Shaping a Nanobody Against a CENP-V/GFA Domain Protein

The surface this nanobody covers is made of short strand segments, the loops around them, a small piece of helix and the target's C-terminal tail. The target is a CENP-V/GFA domain-containing protein from Sphingomonadales. All structures and binding effects described here are computed estimates that have not been tested by experiment.

Target sequence: MGLTGGCLCGNIRYELTTDPLMCVTCHCKNCQRQAGSALSIIVGVPEGSVTVEGEVKTYNDKGDSGATVRRQFCGDCGSPVFTLVEHPPGVMFIKAGTLDDTSSLKPAFHCYTKSKQDWVELGDIPGFETVPDAL

Starting nanobody: QVQLQESGGGLVQPGGSLRLSCAASGRSEIFLISSWFRQAPGKEREFVATASWNRDSTFYADSVQGRFTVSRDNAKNTVYLQMNSLKPEDTAVYYCAIFSISEKEGFRDYWGQGTQVTVSS

Computed backbone of the complex, before any changes:
Amino acid sequence: MGLTGGCLCGNIRYELTTDPLMCVTCHCKNCQRQAGSALSIIVGVPEGSVTVEGEVKTYNDKGDSGATVRRQFCGDCGSPVFTLVEHPPGVMFIKAGTLDDTSSLKPAFHCYTKSKQDWVELGDIPGFETVPDAL
Amino acid sequence: QVQLQESGGGLVQPGGSLRLSCAASGRSEIFLISSWFRQAPGKEREFVATASWNRDSTFYADSVQGRFTVSRDNAKNTVYLQMNSLKPEDTAVYYCAIFSISEKEGFRDYWGQGTQVTVSS
């Protein structure tokens, strides 16, 4: 049984057929706005490893580099669920807050700490001031 | 700067096996994931397999599931693709890719030059 999750209202449900490849945070302003939070926590998974029930809506966006970023969310409740990127190829990202069980998640590093809110403490997890739009 | 070199390709009969290697050399970086892709003549590059560098997470395309196995030797900075029960449709140039991060250069993906695998009777 893989990890499961969904949006706030339950209209979108998903299941991972494998364990996550990576878990990271992003502190950039776009992630703060899209998540409505001080940061976004994302879980990288192989694109073909997610089965989805329900209809996602897509906001076609561009990263700071101009690379395409597709932000997928529930049209009924607004929950952001997935982010599809051009780089790295073959990987998609899940908004970690939509997972049913987050008790074992630990980010490997923080991205875009130059935009981190001052009161957020990073602890012993390493941070990078910027990163490519891949996240 | 990281450089990747694939090896182990060749000509094999249907049902045979090959083991591809992808050796990473260059500057020390944090490797995050490794992937294998392949491209047959006249076709788009397609995903074959991926593995986390520091976790036991792997994933395979449906077309190779159960026949191909990815593994790694972290001491040698080398990733392997064991290909069993090969079929003519597995004929392609196989590419290794590694996604990494460093404080100086940020996120990087590195690609090898490719190694030819030909499966024919």
């Amino acid at each position: 049984m893989g990890l499961t999750g969904g949006c706030l209202c339950g209209n979108i449900r998903y299941e991972l057929t494998t364990d996550p490849l990576m878990c990271v945070t992003c502190h950039c302003k776009n992630c703060q706005r899209q998540a409505g939070s001080a940061l976004s926590i994302i879980v990288g998974v192989p694109e073909g490893s997610v089965t989805v029930e329900g209809e996602v809506k897509t906001y076609n966006d561009k990263g700071d580099s101009g690379a395409t970023v597709r932000r997928q969310f529930c049209g009924d409740c607004g929950s952001p669920v997935f982010t599809l990127v051009e780089h790295p190829p073959g990987v998609m990202f899940i908004k970690a807050g939509t997972l049913d069980d987050t008790s074992s998640l630990k980010p490997a590093f923080h991205c875009y700490t130059k935009s981190k809110q001052d009161w957020v403490e990073l602890g012993d997890i390493p941070g990078f001031e910027t990163v490519p739009d891949a996240l | 700067q990281v450089q990747l070199q694939e090896s182990g390709g060749g000509l094999v009969q249907p049902g045979g096996s090959l083991r591809l290697s992808c050796a990473a050399s260059g500057r020390s970086e944090i490797f995050l994931i490794s992937s294998w892709f392949r491209q047959a003549p006249g076709k788009e590059r397609e995903f074959v397999a991926t593995a986390s560098w520091n976790r036991d997470s792997t994933f395979y395309a449906d077309s190779v599931q159960g026949r191909f196995t990815v593994s790694r030797d972290n001491a040698k900075n080398t990733v392997y693709l064991q290909m069993n029960s090969l079929k003519p449709e597995d004929t392609a140039v196989y590419y290794c890719a590694i996604f990494s991060i460093s404080e100086k250069e940020g996120f990087r993906d590195y690609w090898g030059q490719g190694t030819q695998v030909t499966v024919s009777s």

Numbering runs sequentially along each chain, without an antibody scheme. Each candidate carries mutations in the binder and is compared with the incumbent, the best design so far.

What does S57F do in CDR2, where the serine lies against target D19 and hydrogen-bonds to its backbone? Prediction: The candidate underperforms badly in silico. No reliable binding pose emerges. Phenylalanine has no hydroxyl to offer the backbone and may be too bulky here.

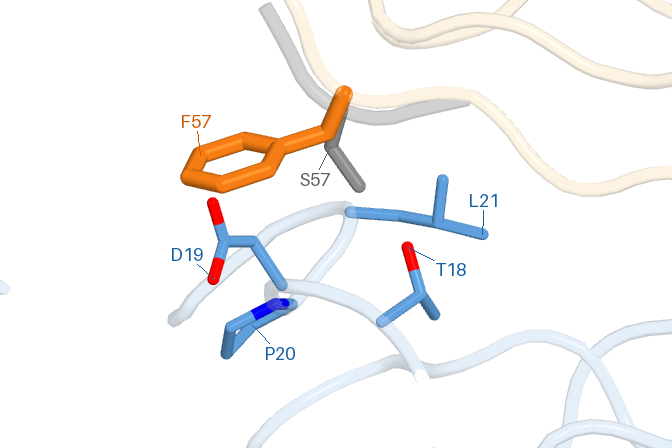
S57F laid onto the earlier pose near target D19 and P20, with the old side chain gray, the new one orange and target residues blue. The close-ups each come from a single predicted structure, whose polar contacts are dashed; a bond that most other predictions lack is treated as absent in the text.

How does E103S fare in CDR3, where the glutamate rests against target F128? Prediction: It draws level with the incumbent in silico and is not kept. Position 103 now touches target V131 and D133 and hydrogen-bonds with T130, P132 and D133, partly through its own backbone. These bonds may merely replace what the exposed tail already gets from water.

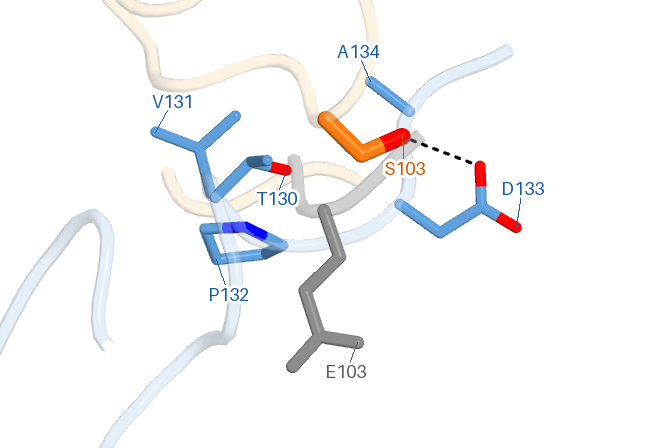
E103S beside target T130 to A134, with the old binder laid onto the new pose.

What follows from pairing L32G in CDR1 with I101L in CDR3? The original L32 touches target M22 and F109, while I101 touches target F109 and F128. Prediction: In silico, the pair underperforms by a wide margin. The model finds no convincing pose. Glycine removes a nonpolar side chain and leucine reshapes another, so either could disturb the fit around target F109.

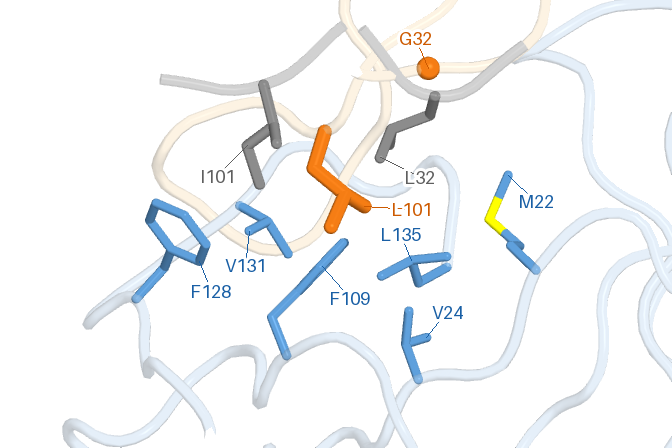
L32G and I101L laid onto the earlier pose near target M22, F109 and F128.

What happens with A51L in CDR2, where the alanine only grazes target L21? Prediction: Performance in silico is essentially unchanged, and the incumbent stays. The leucine makes no lasting target contact, so its extra bulk probably lies outside the interface.

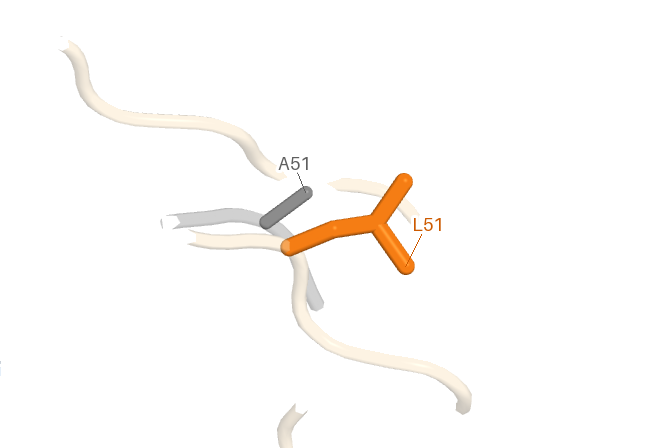
A51L, with no target residue close enough to be drawn.

How does F99M compare in CDR3, where the ring meets target M22 and P88? Prediction: The candidate roughly ties in silico and is set aside. Methionine keeps the P88 contact but loses M22, suggesting that a flexible nonpolar chain can stand in for the ring.

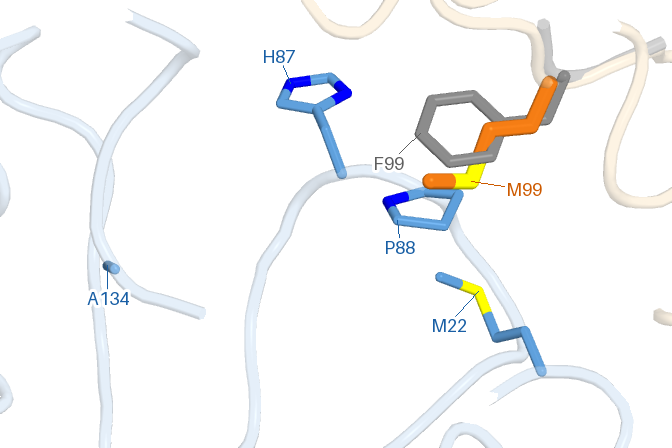
F99M among target M22, H87 and P88.

What comes of L32F with F59G? Binder L32 contacts target M22 and F109, and F59 in CDR2 spans target T18, P46, G48 and S49. Prediction: This combination underperforms in silico. F32 keeps the leucine's partners, but G59 only brushes P46. The pose shifts, and binder D109 leaves target H87. Losing the broad ring at 59 is a plausible cause, though neither mutation is tested alone.

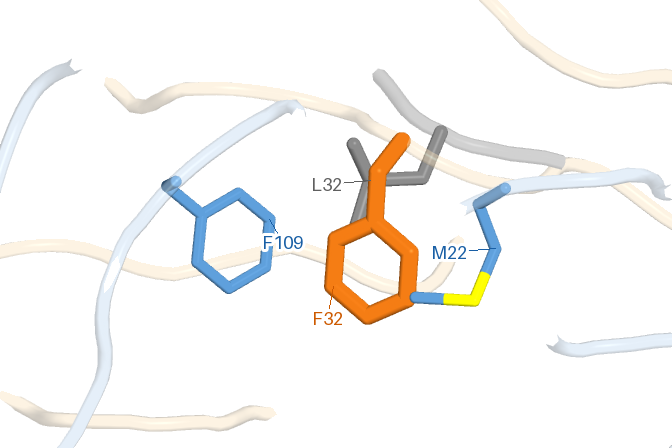
L32F beside target M22 and F109.

What is the effect of R55Y in CDR2, where the arginine skims target P20 and L21? Prediction: The candidate strongly outperforms in silico and becomes the incumbent. Tyrosine settles against target L21 and M22. A flat ring likely covers these nonpolar side chains better than a flexible, charged arginine does.

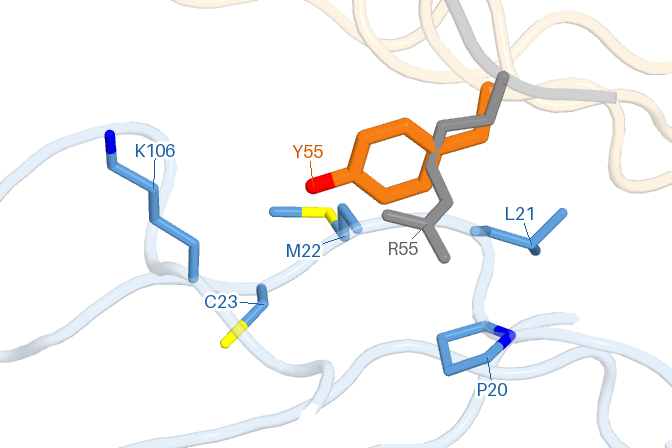
R55Y near target P20, L21, M22, C23 and K106.

Where does F107Q lead, given that this CDR3 ring lies against target F109, C111, V131 and L135? Prediction: It heavily underperforms the incumbent in silico. Glutamine retains only a faint contact with V131, and the pose moves. Binder I33, T50 and T58 lose their contacts with target V91, P46 and T18, respectively. A polar amide seems a poor substitute in this hydrophobic cluster, which may steady the whole binder.

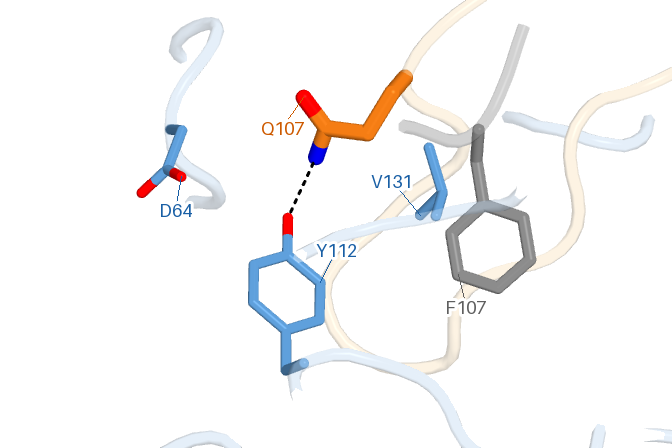
F107Q with target D64, Y112 and V131, the old binder laid onto the new pose.

How do T58N and D109G work together? The backbone of T58 in CDR2 hydrogen-bonds to target T18, while D109 in CDR3 bonds to target H87 and also touches P88. Prediction: Together they underperform in silico. N58 has no stable contact, and G109 hardly reaches H87. In a shifted pose, binder E29 and I30 meet the tail, but T50, S52 and F59 lose contacts with target P46, L21 and G48. The new tail contacts apparently cannot offset the loosening of CDR2.

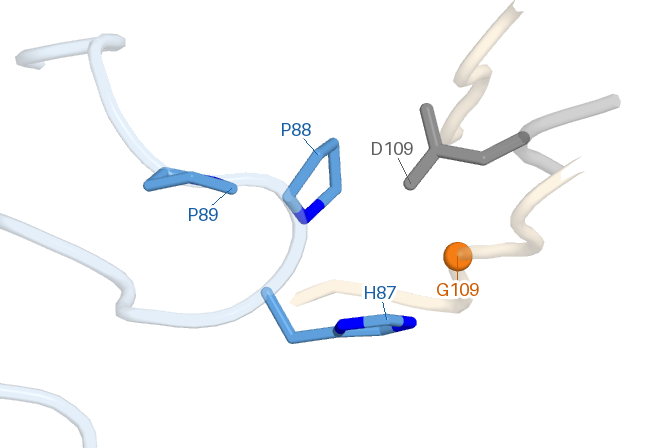
D109G near target H87, P88 and P89.

What about two CDR3 mutations, I101V and D109T? Binder I101 now contacts target F109, F128 and V131, and D109 still engages target H87 and P88. Prediction: The candidate outperforms in silico, so both mutations carry forward. Valine keeps the isoleucine's partners, threonine lightly touches target H87, P88 and P89, and binder E103 gains a hydrogen bond to the backbone of target T130. Removing a charge beside the prolines may help, but the contacts do not clearly explain the gain or assign it to either mutation.

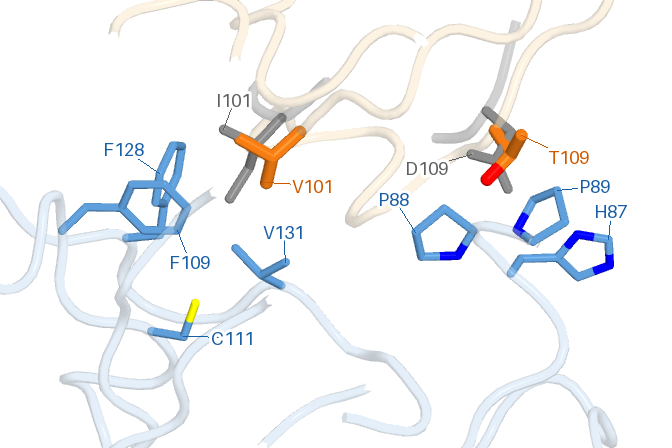
I101V and D109T with target H87 to P89, F109, C111, F128 and V131.

What results from I33V plus F59V? In CDR1, I33 touches target L21, M22 and V91, while F59 covers target P46, G48 and S49. Prediction: The pair underperforms sharply in silico. V33 holds only L21, and V59 reaches T18 and P46 but misses the helix. Binder F37, T58 and E103 also lose contacts. Both valines remain nonpolar, so insufficient reach at one or both sites is the likely problem.

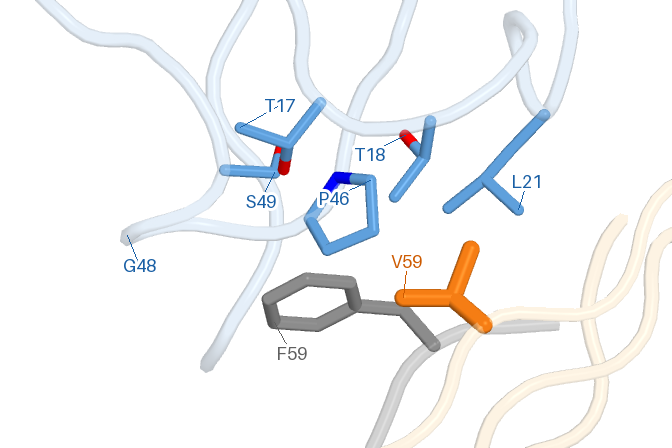
F59V near target T18, P46, G48 and S49.

How does the binder respond to I33Q with S102T? Here I33 again sits against target L21, M22 and V91, and S102 in CDR3 grazes target F128 and V131. Prediction: In silico, this candidate greatly underperforms. Q33 keeps only M22, T102 just brushes F128, and binder E103 loses its bond to target T130. A polar amide probably suits the hydrophobic patch poorly, although the threonine may share the blame.

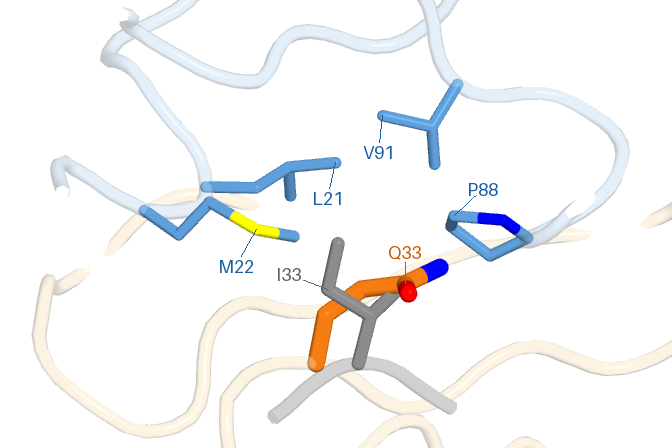
I33Q among target L21, M22, P88 and V91.

What do A51Y and S102D bring? Binder A51 has only slight contact with target L21, as S102 does with target F128 and V131. Prediction: They underperform severely in silico. Y51 finds no steady partner, and D102 hardly meets F128. Binder I33 trades target V91 for P88 and Y55 gains P20, while T50 loses P46 and S57 loses its bond to D19. Since leucine is tolerated at 51, the larger tyrosine may distort CDR2, or the aspartate may be unwelcome near the acidic tail.

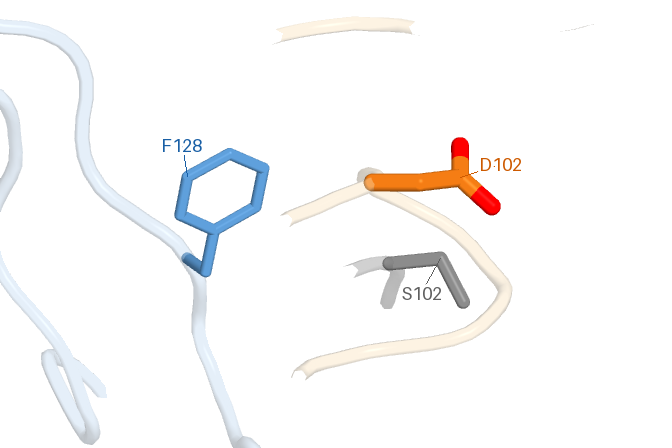
S102D beside target F128.

What changes with N54L in CDR2 and E105R in CDR3, where neither original residue has a steady target contact? Prediction: This candidate outperforms in silico and takes over as incumbent with both mutations. L54 rests on target M22 and A108, while R105 makes no lasting contact. Binder I30 gains target P132, A134 and L135, though S57 loses its bond to D19 and V101 leaves target F109 and F128. Added nonpolar coverage is a plausible reason, but the charge reversal could also help near the acidic tail.

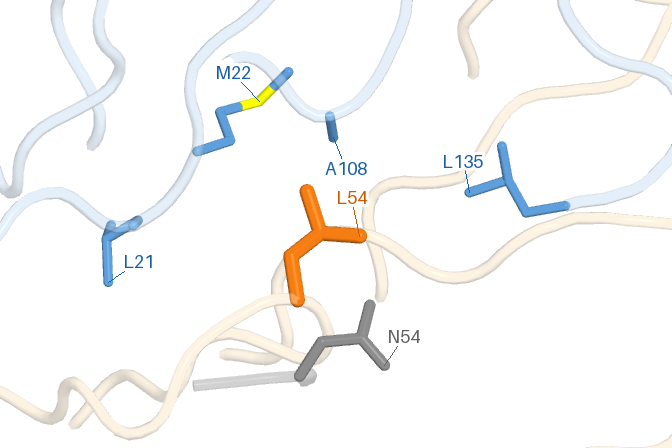
N54L near target L21, M22, A108 and L135.

How does E103Y with T109S compare? Binder E103 now lies against the like-charged target D133, and T109 touches target H87 and P89. Prediction: The candidate underperforms in silico and is dropped. Y103 only skims target T130 to D133, and S109 keeps H87 but loses P89. Any relief of charge repulsion seems outweighed by a loosely seated ring, the loss of threonine's methyl group, or both.

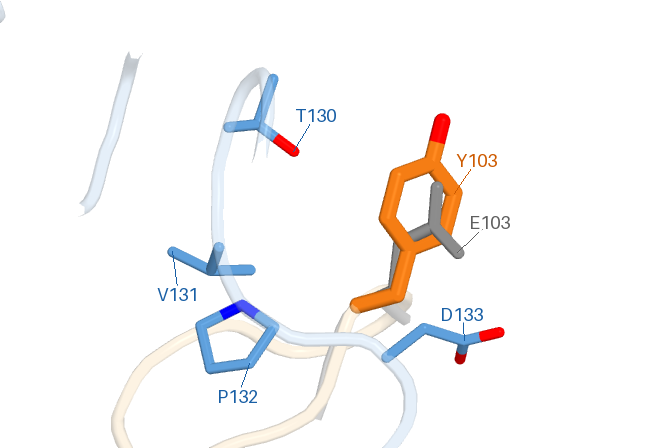
E103Y alongside target T130, V131, P132 and D133.

The best design overall carries N54L, R55Y, I101V, E105R and D109T. It far outperforms the starting nanobody in silico, and its interface is modelled with confidence.

Final nanobody: QVQLQESGGGLVQPGGSLRLSCAASGRSEIFLISSWFRQAPGKEREFVATASWLYDSTFYADSVQGRFTVSRDNAKNTVYLQMNSLKPEDTAVYYCAIFSVSEKRGFRTYWGQGTQVTVSS

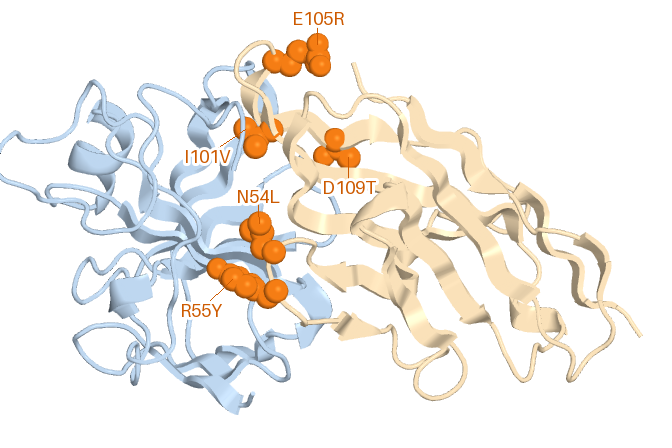
The final complex, with the target pale blue, the binder pale orange and side chains that differ from the start as orange spheres.

The predictions favor broad nonpolar coverage of target L21 and M22, supplied by binder I33, L54 and Y55. Tyrosine at 55 is the clearest single gain, and in the final model it also hydrogen-bonds to the backbone of target C23 and K106. Nearby, small polar side chains at binder 52 and 57 bond to the target backbone, as does the backbone of T58.

Around this center, the models favor a ring at binder 107 against target C111 and V131, and, on less direct evidence, another at 59 across P46 and the helix. Nonpolar side chains at binder 30, 32 and 101 cover target F109 and the tail. Target H87 to P89 is met by framework F37 and W111, phenylalanine at 99, where methionine also served earlier, and threonine at 109.

The predictions argue most directly against phenylalanine at binder 57 and glutamine at 107. Paired mutations also caution against shrinking 32, 33 or 59, making 33 polar, or replacing S102. Extra hydrogen bonds from position 103 to the tail bring no predicted gain by themselves.